User: A binder for the Maribacter protein annotated as "Sensors of blue-light using FAD" faces a mostly helical surface where greasy side chains lie among hydroxyls, amides and charges. How can it cover the hydrophobic parts while giving the polar groups partners to replace the water they lose?

The target sequence is: MKTVLYISEALHTFTAQELKELSFSSTLKNKAKGISGYLYYKDKHFLQYVEGDEQYINELINTIKTDPRHRFIMAIEENSLDDRRFPDWGMKSIAEVMFNNSVVETTIIKTLTLFKENNLTLSASSKSQLFRLMDELSVSVQA

The starting minibinder, 63 residues long, is: STIDDLRDLIEELRSSATIARSIAERVKAEGASDKAQRRAALRLKSIEAQISILEEALRKLQQ

Structure prediction before any mutation:
């Protein structure tokens, strides 16, 4: 199963209502294609994690990259996931403020942005560790 | 600077790791549920992973 961790910057500040509508619309489209994941937004930055069939994931990433509402920063991918981390996408991905979990998402966004902006190559070990951070997030959302 | 910002974040995470390690040791010593022990261990491993990733970034910026 393919997984992608995707970081972008919104071109305007999204309101809570806009985020709710985006999350709902994305959940419906992704569910129809067997795509699950996690959506985070803070300070005009999106973190999106998606898991599913490689063909549908590739189509989704291409659509996201061409969306003019945000600027793509960076994505990393793996093709080794056996079981979904976020089988119940929509309801858990709307969390705008998760006081216990902002550190993980912030670290991921800052790290990938820093690597992209400085033209640094992310090691295979660090890429694997970034995906393992999604294990903690998945446990937190299920609690 | 970027390097100073990374160092500051790493130090914050190191402080958090010390607290998380103490919690993981305490829940194990007190015989807390398997679930509580796994969550404490996962929290510590998550902080350690974040430090490792940021240390790679710091090293590469200084090359």
């Amino acid at each position: 199963m393919k997984t992608v961790l995707y970081i972008s910057e919104a071109l305007h500040t999204f309101t809570a209502q806009e985020l709710k509508e985006l999350s709902f619309s994305s959940t419906l489209k992704n569910k129809a294609k067997g795509i699950s994941g996690y959506l985070y937004y803070k300070d005009k930055h999106f973190l999106q994690y998606v898991e599913g069939d490689e063909q549908y994931i590739n189509e989704l990433i291409n659509t996201i990259k061409t969306d003019p509402r945000h600027r793509f920063i960076m994505a990393i991918e793996e093709n080794s996931l056996d079981d979904r981390r976020f089988p119940d996408w929509g309801m858990k991905s709307i969390a705008e403020v998760m006081f216990n979990n902002s550190v993980v998402e912030t670290t991921i966004i800052k790290t990938l942005t820093l690597f992209k902006e400085n033209n640094l190559t992310l090691s295979a070990s660090s890429k694997s560790q970034l995906f393992r951070l999604m294990d903690e997030l998945s446990v937190s959302v299920q609690a | 600077s970027t390097i100073d910002d990374l160092r500051d974040l790493i130090e914050e995470l190191r402080s958090s790791a010390t607290i998380a390690r103490s919690i993981a040791e305490r829940v194990k010593a007190e015989g807390a549920s398997d679930k509580a022990q796994r969550r404490a261990a996962l929290r510590l491993k998550s902080i350690e992973a974040q430090i490792s990733i940021l240390e790679e970034a710091l090293r590469k910026l200084q090359q």

Model: The starting design lays its second helix along the site, with a little help from its first. That second helix runs from the target's Glu136 and Val139, past Gln129 and Leu130, to a hydrophobic patch formed by Leu114, Phe115 and Leu120. Every structure and binding effect discussed here is computed, and none is measured. Each variant is compared with the template, meaning the best design so far.

User: The binder's Glu56, on helix 2, rests against the target's Phe115 and Ser123. It hydrogen bonds to the side chains of Ser123 and Ser126 and to the Ser123 backbone. What does Glu56 to Gln do?

Model: It is predicted to be severely damaging, and the binder can no longer be placed reliably. Glutamine has nearly the same shape, but it is neutral and swaps an acceptor oxygen for a donor. This suggests that the target's hydroxyls and backbone prefer a carboxylate.

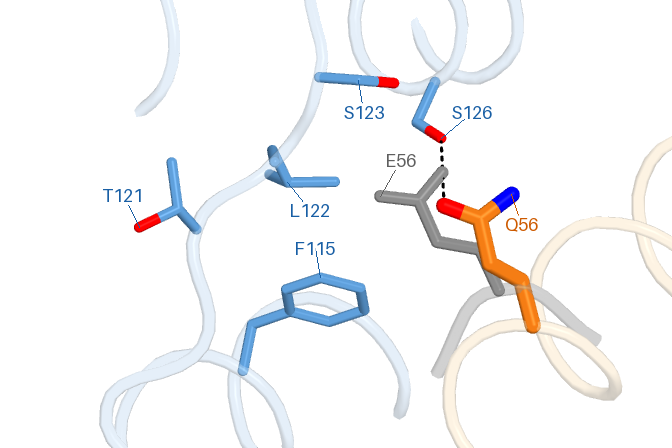
Glu56 to Gln, with the old side chain gray, the new one orange, and the target's Phe115, Thr121, Leu122, Ser123 and Ser126 blue. Here and below, any dashes link polar atoms that lie close in one sampled model; some don't hold up in repeat predictions, and the text doesn't count them.

User: What about Glu56 to Asp, facing those same serines?

Model: This variant is a poorer predicted binder. Asp56 keeps the hydrogen bond to the target's Ser126 but loses Ser123 and Phe115, and the binder's Ile53 also parts from Ser126. The charge is unchanged, so the shorter reach is the likely cause.

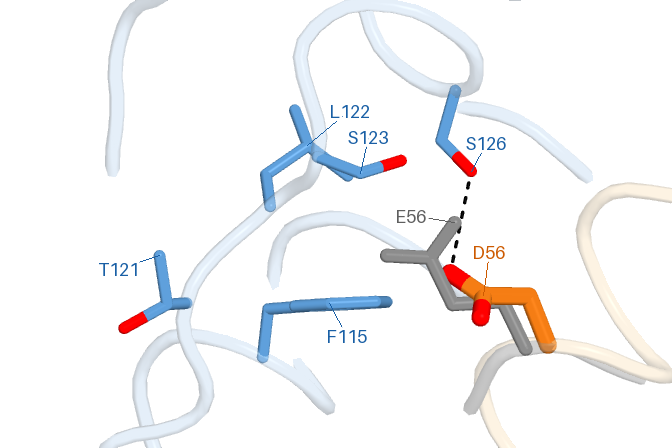
Glu56 to Asp beside the target's Phe115, Ser123 and Ser126.

User: On helix 2, Leu54 touches the target's Thr107, Ala57 touches Phe115, and Lys60 lies on Leu120 while hydrogen bonding to the Thr121 backbone. How do Leu54 to Val, Ala57 to Ser and Lys60 to Ile fare together?

Model: They are predicted to impair binding greatly, and no dependable complex emerges. Isoleucine cannot make lysine's side-chain hydrogen bond, serine brings a hydroxyl to a greasy patch, and all three new residues favor helices less. Any of these could contribute.

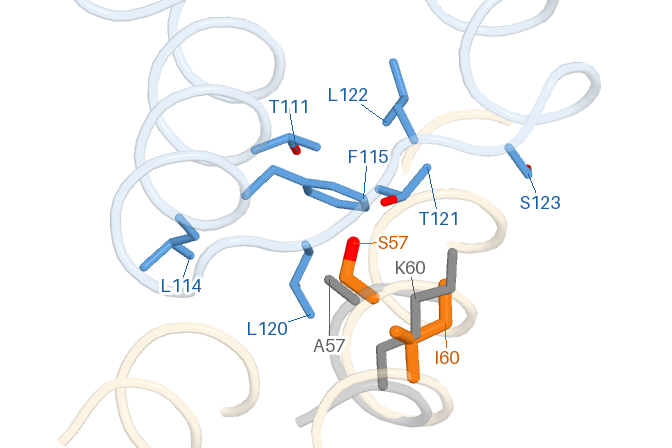
Lys60 to Ile and Ala57 to Ser near the target's Leu114, Phe115, Leu120 and Thr121.

User: The binder's Ser52, on helix 2, hydrogen bonds to the target's Gln129. What follows from Ser52 to Asn?

Model: The mutation is predicted to be tolerated, with no real gain, so the template stays. Asn52 only grazes Gln129, and the binder's Glu56 no longer sits snugly against Ser123. The original hydrogen bond seems to contribute little.

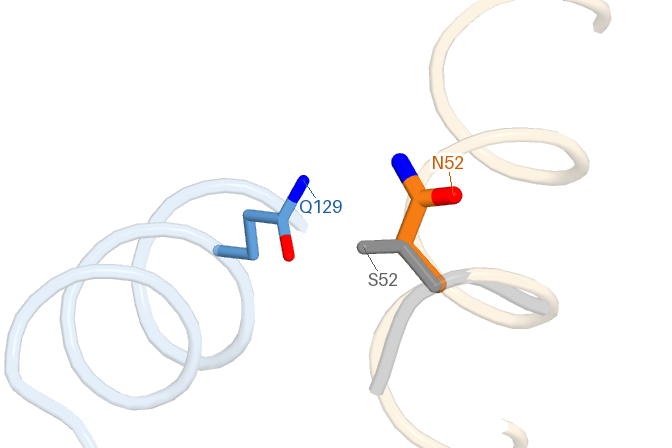
Ser52 to Asn next to the target's Gln129.

User: Back at the binder position that meets Ser123, Ser126 and Phe115, what does Glu56 to Ser do?

Model: It is predicted to diminish binding sharply, leaving the binder's position uncertain. Serine has neither glutamate's charge nor its length. Taken with the glutamine and aspartate variants, this implies that both matter.

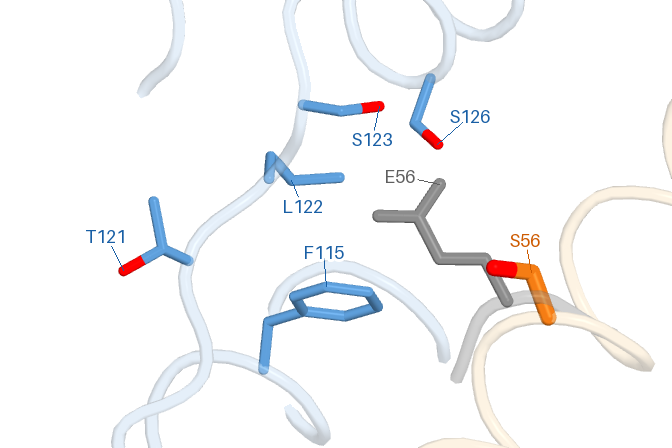
Glu56 to Ser with the target's Phe115, Ser123 and Ser126.

User: On helix 2, Ala49 touches the target's Gln129, and Ile53 nestles among Thr111, Ser126, Gln129 and Leu130. What if Ala49 to Glu and Ile53 to Tyr accompany Glu56 to Asp at the serines?

Model: The result is a far poorer predicted binder, with no trustworthy arrangement on the target. Asp56 is a milder setback alone, so the other mutations probably add to it. Tyrosine may be too bulky for the space, but its effect is not isolated.

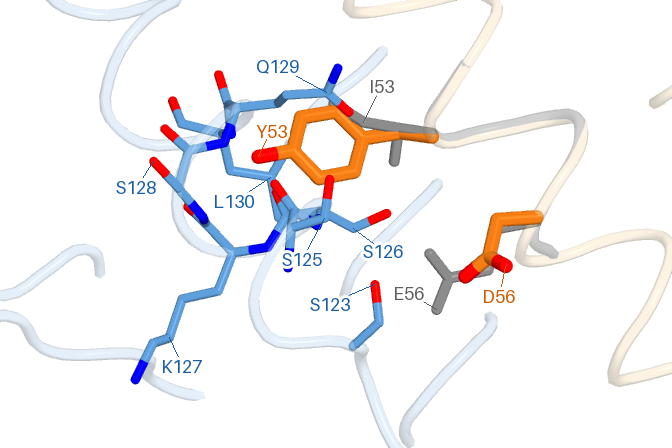
Ile53 to Tyr and Glu56 to Asp, laid onto the earlier design's pose, near the target's Ser123, Ser126, Gln129 and Leu130.

User: And Ile53 to Asn alone, in that hollow between the target's Thr111 and Leu130?

Model: This is predicted to be highly damaging, and the modelling settles on no clear binding mode. An amide there would probably give up hydrophobic contact and shed water without finding good hydrogen-bond partners.

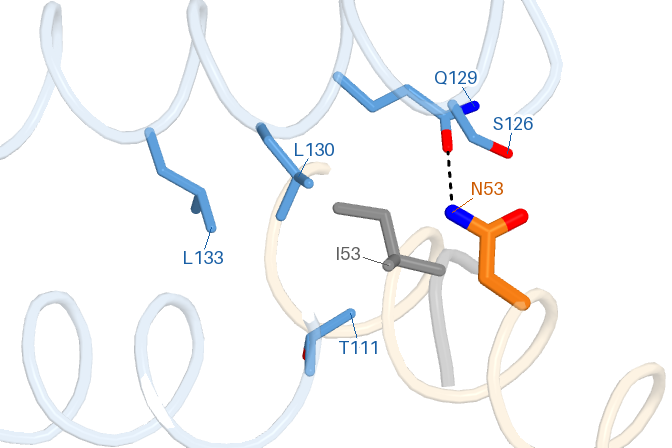
Ile53 to Asn among the target's Thr111, Ser126, Gln129, Leu130 and Leu133.

User: How does Ile53 to Glu do in the same hollow?

Model: It too is predicted to impair binding severely, again without a reliable structure. Burying a charge is costly, and both polar replacements point to a need for a nonpolar side chain.

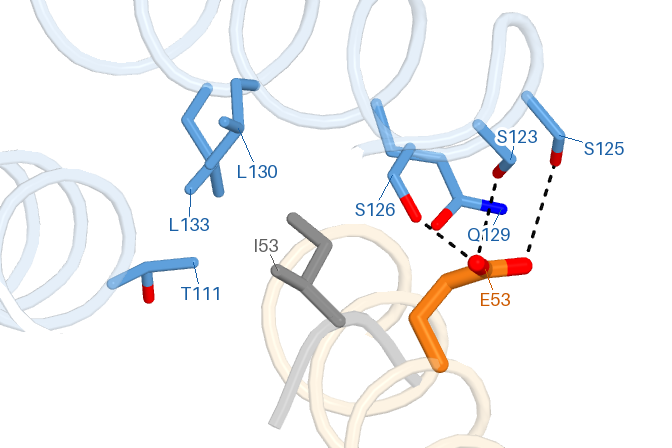
Ile53 to Glu with the target's Thr111, Ser126, Gln129 and Leu130.

User: The binder's Ala49 offers its methyl group to the target's Gln129. What happens with Ala49 to Asp?

Model: That is predicted to improve binding, and the variant becomes the template. Asp49 stays against Gln129, hydrogen bonds to it, and forms a salt bridge with the target's Arg132, although the binder's Glu56 loses its packing against Ser123. The gain plausibly comes from pairing with polar groups that alanine cannot satisfy.

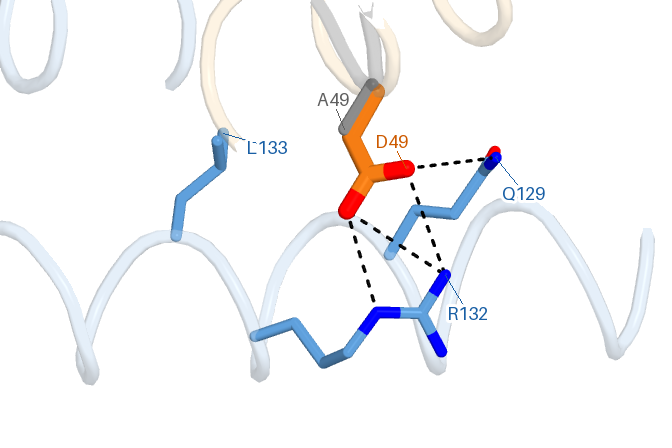
Ala49 to Asp beside the target's Gln129, Arg132 and Leu133.

User: Ser46, a turn earlier on helix 2, touches the target's Glu136 and hydrogen bonds to it. What about Ser46 to Leu?

Model: It is predicted to diminish binding greatly. Leu46 contacts the target's Arg132, Leu133 and Glu136, but the hydrogen bond is gone. Elsewhere, the binder's Leu42, Leu54 and Glu56 lose contact with Asp135, Thr107 and Phe115, respectively. The larger side chain may nudge the whole helix out of place.

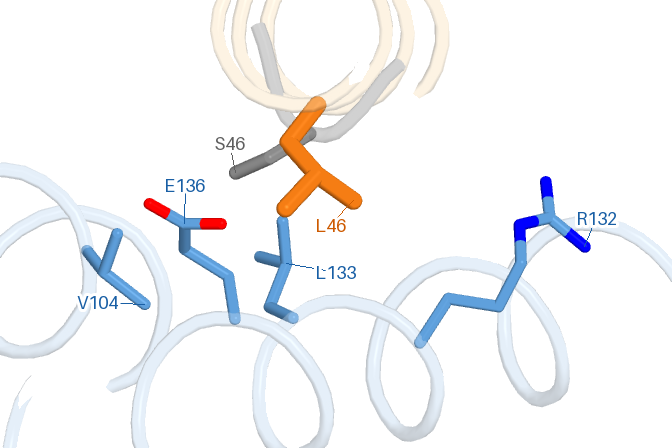
Ser46 to Leu near the target's Val104, Arg132, Leu133 and Glu136.

User: The binder's Ala57 sits against the target's Phe115. How does Ala57 to Leu turn out?

Model: The mutation is predicted to be advantageous, and it joins Asp49 in the template. Leu57 reaches Leu114 as well as Phe115. It probably buries more of this hydrophobic patch while remaining well suited to a helix.

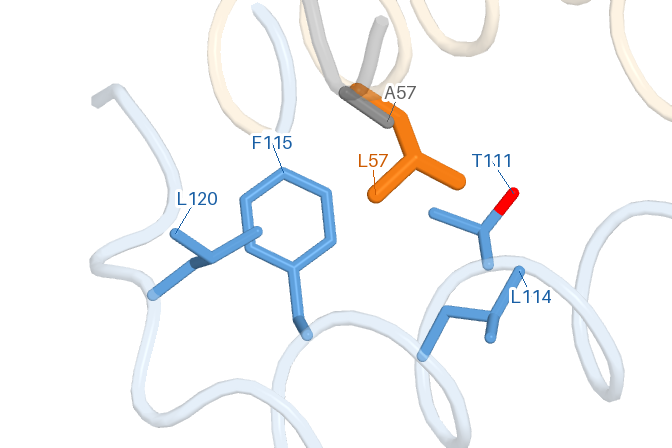
Ala57 to Leu with the target's Thr111, Leu114, Phe115 and Leu120.

User: What does Ser46 to Arg do, in place of the hydroxyl that bonds to the target's Glu136?

Model: It gives a much poorer predicted binder. Arg46 lies against the target's Val104, Leu133 and Glu136 without forming a salt bridge. The binder also loses Arg43's salt bridge to Glu136, Asp49's hydrogen bond to Gln129 and Leu42's contact with Val139. Crowding seems to outweigh any benefit from the opposite charge.

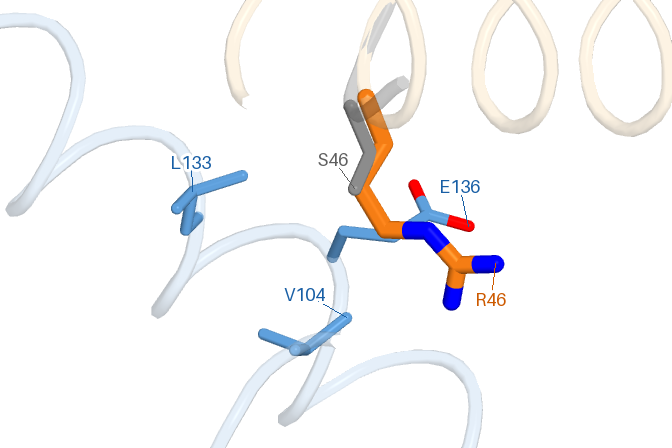
Ser46 to Arg beside the target's Val104, Leu133 and Glu136.

User: Ser16, on the binder's first helix, makes no lasting contact with the target. What about Ser16 to Asp?

Model: It is predicted to be neutral and is not carried forward. Asp16 does not engage the target either, which probably explains why the added charge matters so little.

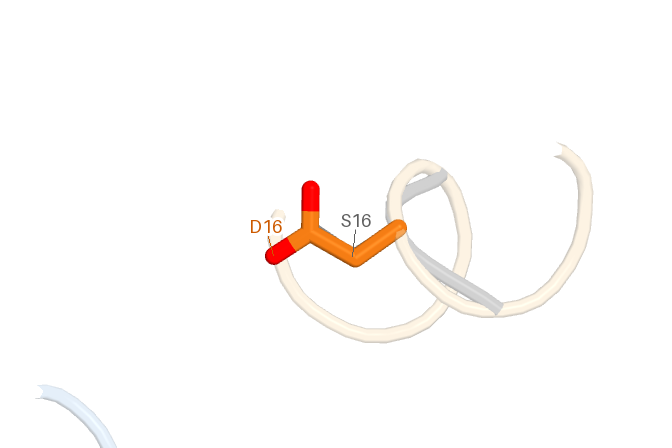
Ser16 to Asp, with no target residue close enough to be drawn.

User: On helix 2, Leu42 touches the target's Asp135, Glu136 and Val139, Lys45 sits near the similarly charged Arg132, and Ile53 fills the hollow by Leu130. What comes of combining Leu42 to Ile, Lys45 to Gln and Ile53 to Val?

Model: Together they are predicted to boost binding, and all three enter the template. Ile42 keeps Asp135 and Glu136 but lets go of Val139, Gln45 rests against Arg132, and Val53 retains Thr111, Ser126, Gln129 and Leu130. Relief of charge repulsion is a plausible reason, though no single mutation can be credited.

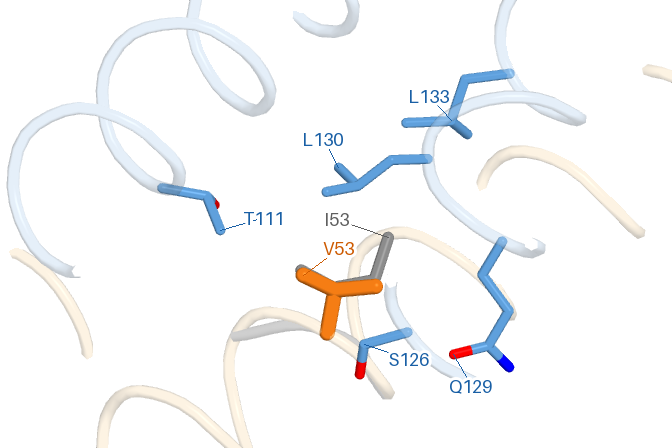
Ile53 to Val among the target's Thr111, Ser126, Gln129, Leu130 and Leu133.

User: Leu9 on helix 1 only brushes the target's Thr107, while Ser46 bonds to Glu136 and Lys60 meets Leu120 and the Thr121 backbone. How do Leu9 to Thr, Ser46 to Val and Lys60 to Val fare?

Model: The combination is predicted to be strongly damaging. Thr9 gains a hydrogen bond to the target's Lys110, but the valines touch Glu136 and Leu120 without either original hydrogen bond. The binder's Arg39 leaves Val139, Ile42 leaves Asp135 and Glu136, and Asp49 comes close to the negative Glu136. Lost polar pairing and a shifted helix may share the blame.

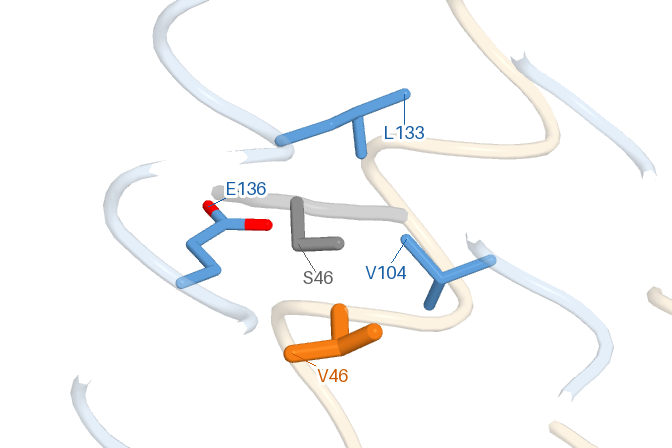
Ser46 to Val near the target's Val104, Leu133 and Glu136.

User: Ala24, on helix 1, has no consistent partner on the target. What does Ala24 to Val change?

Model: It is predicted to leave binding about the same, so the template keeps alanine. Val24 finds no partner either, and this position appears to lie outside the interface.

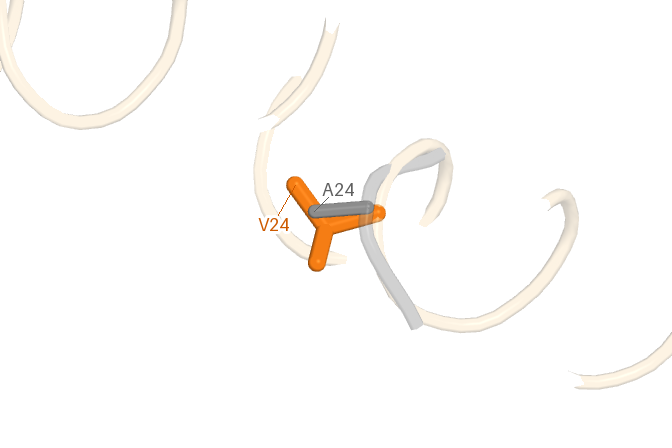
Ala24 to Val, with no target residue near enough to show.

User: The binder's Ser46 bonds to Glu136, Asp49 touches Gln129 and pairs with Arg132, and Leu61, near the end of helix 2, lies on the target's Asn118 and Leu120. What about Ser46 to Lys, Asp49 to Leu and Leu61 to Ser?

Model: These are predicted to impair binding heavily, and no credible complex remains to inspect. They add bulk at position 46, remove the charge that pairs with Arg132 and take away a hydrophobic contact. Each could hurt, but their effects cannot be separated.

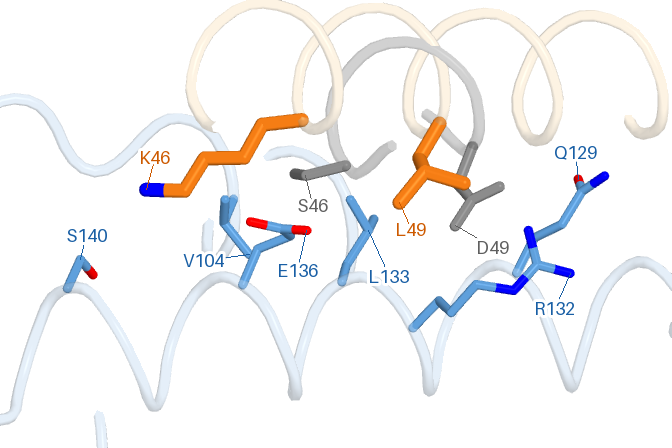
Ser46 to Lys and Asp49 to Leu with the target's Gln129, Arg132, Leu133 and Glu136.

User: Which design comes out best overall?

Model: It is the template carrying Leu42 to Ile, Lys45 to Gln, Ala49 to Asp, Ile53 to Val and Ala57 to Leu. It is a far better predicted binder than the starting design, with a confidently modelled interface.

Its sequence is: STIDDLRDLIEELRSSATIARSIAERVKAEGASDKAQRRAAIRLQSIEDQISVLEELLRKLQQ

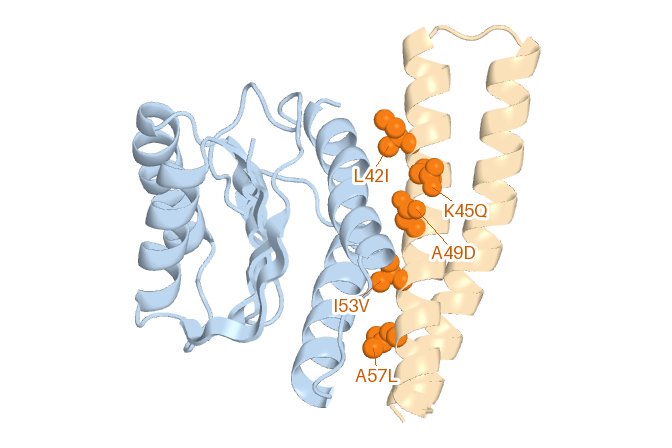
The whole final complex, with the target pale blue, the binder pale orange and the side chains that differ from the start as orange spheres.

User: What does this target want from a binder?

Model: The predictions favor a helix that combines nonpolar contacts with precisely placed polar groups. Binder position 53 suits a compact hydrophobic residue, valine or isoleucine, by the target's Thr111 and Leu130. Leucine at 57 covers Leu114 and Phe115, and the binder's Lys60 and Leu61 extend the contact to Leu120.

Among the polar positions, they favor glutamate at 56 to reach the target's Ser123 and Ser126, aspartate at 49 to pair with Arg132, and a small serine at 46 to bond to Glu136 alongside the binder's Arg43. The best design also keeps Gln50 bonded to the target's Thr107 and has a neutral Gln45 beside Arg132, though neither is tested alone.

The predictions disfavor shortening or neutralizing Glu56, putting a polar residue at 53, and enlarging Ser46, even when the larger side chain touches more of the target.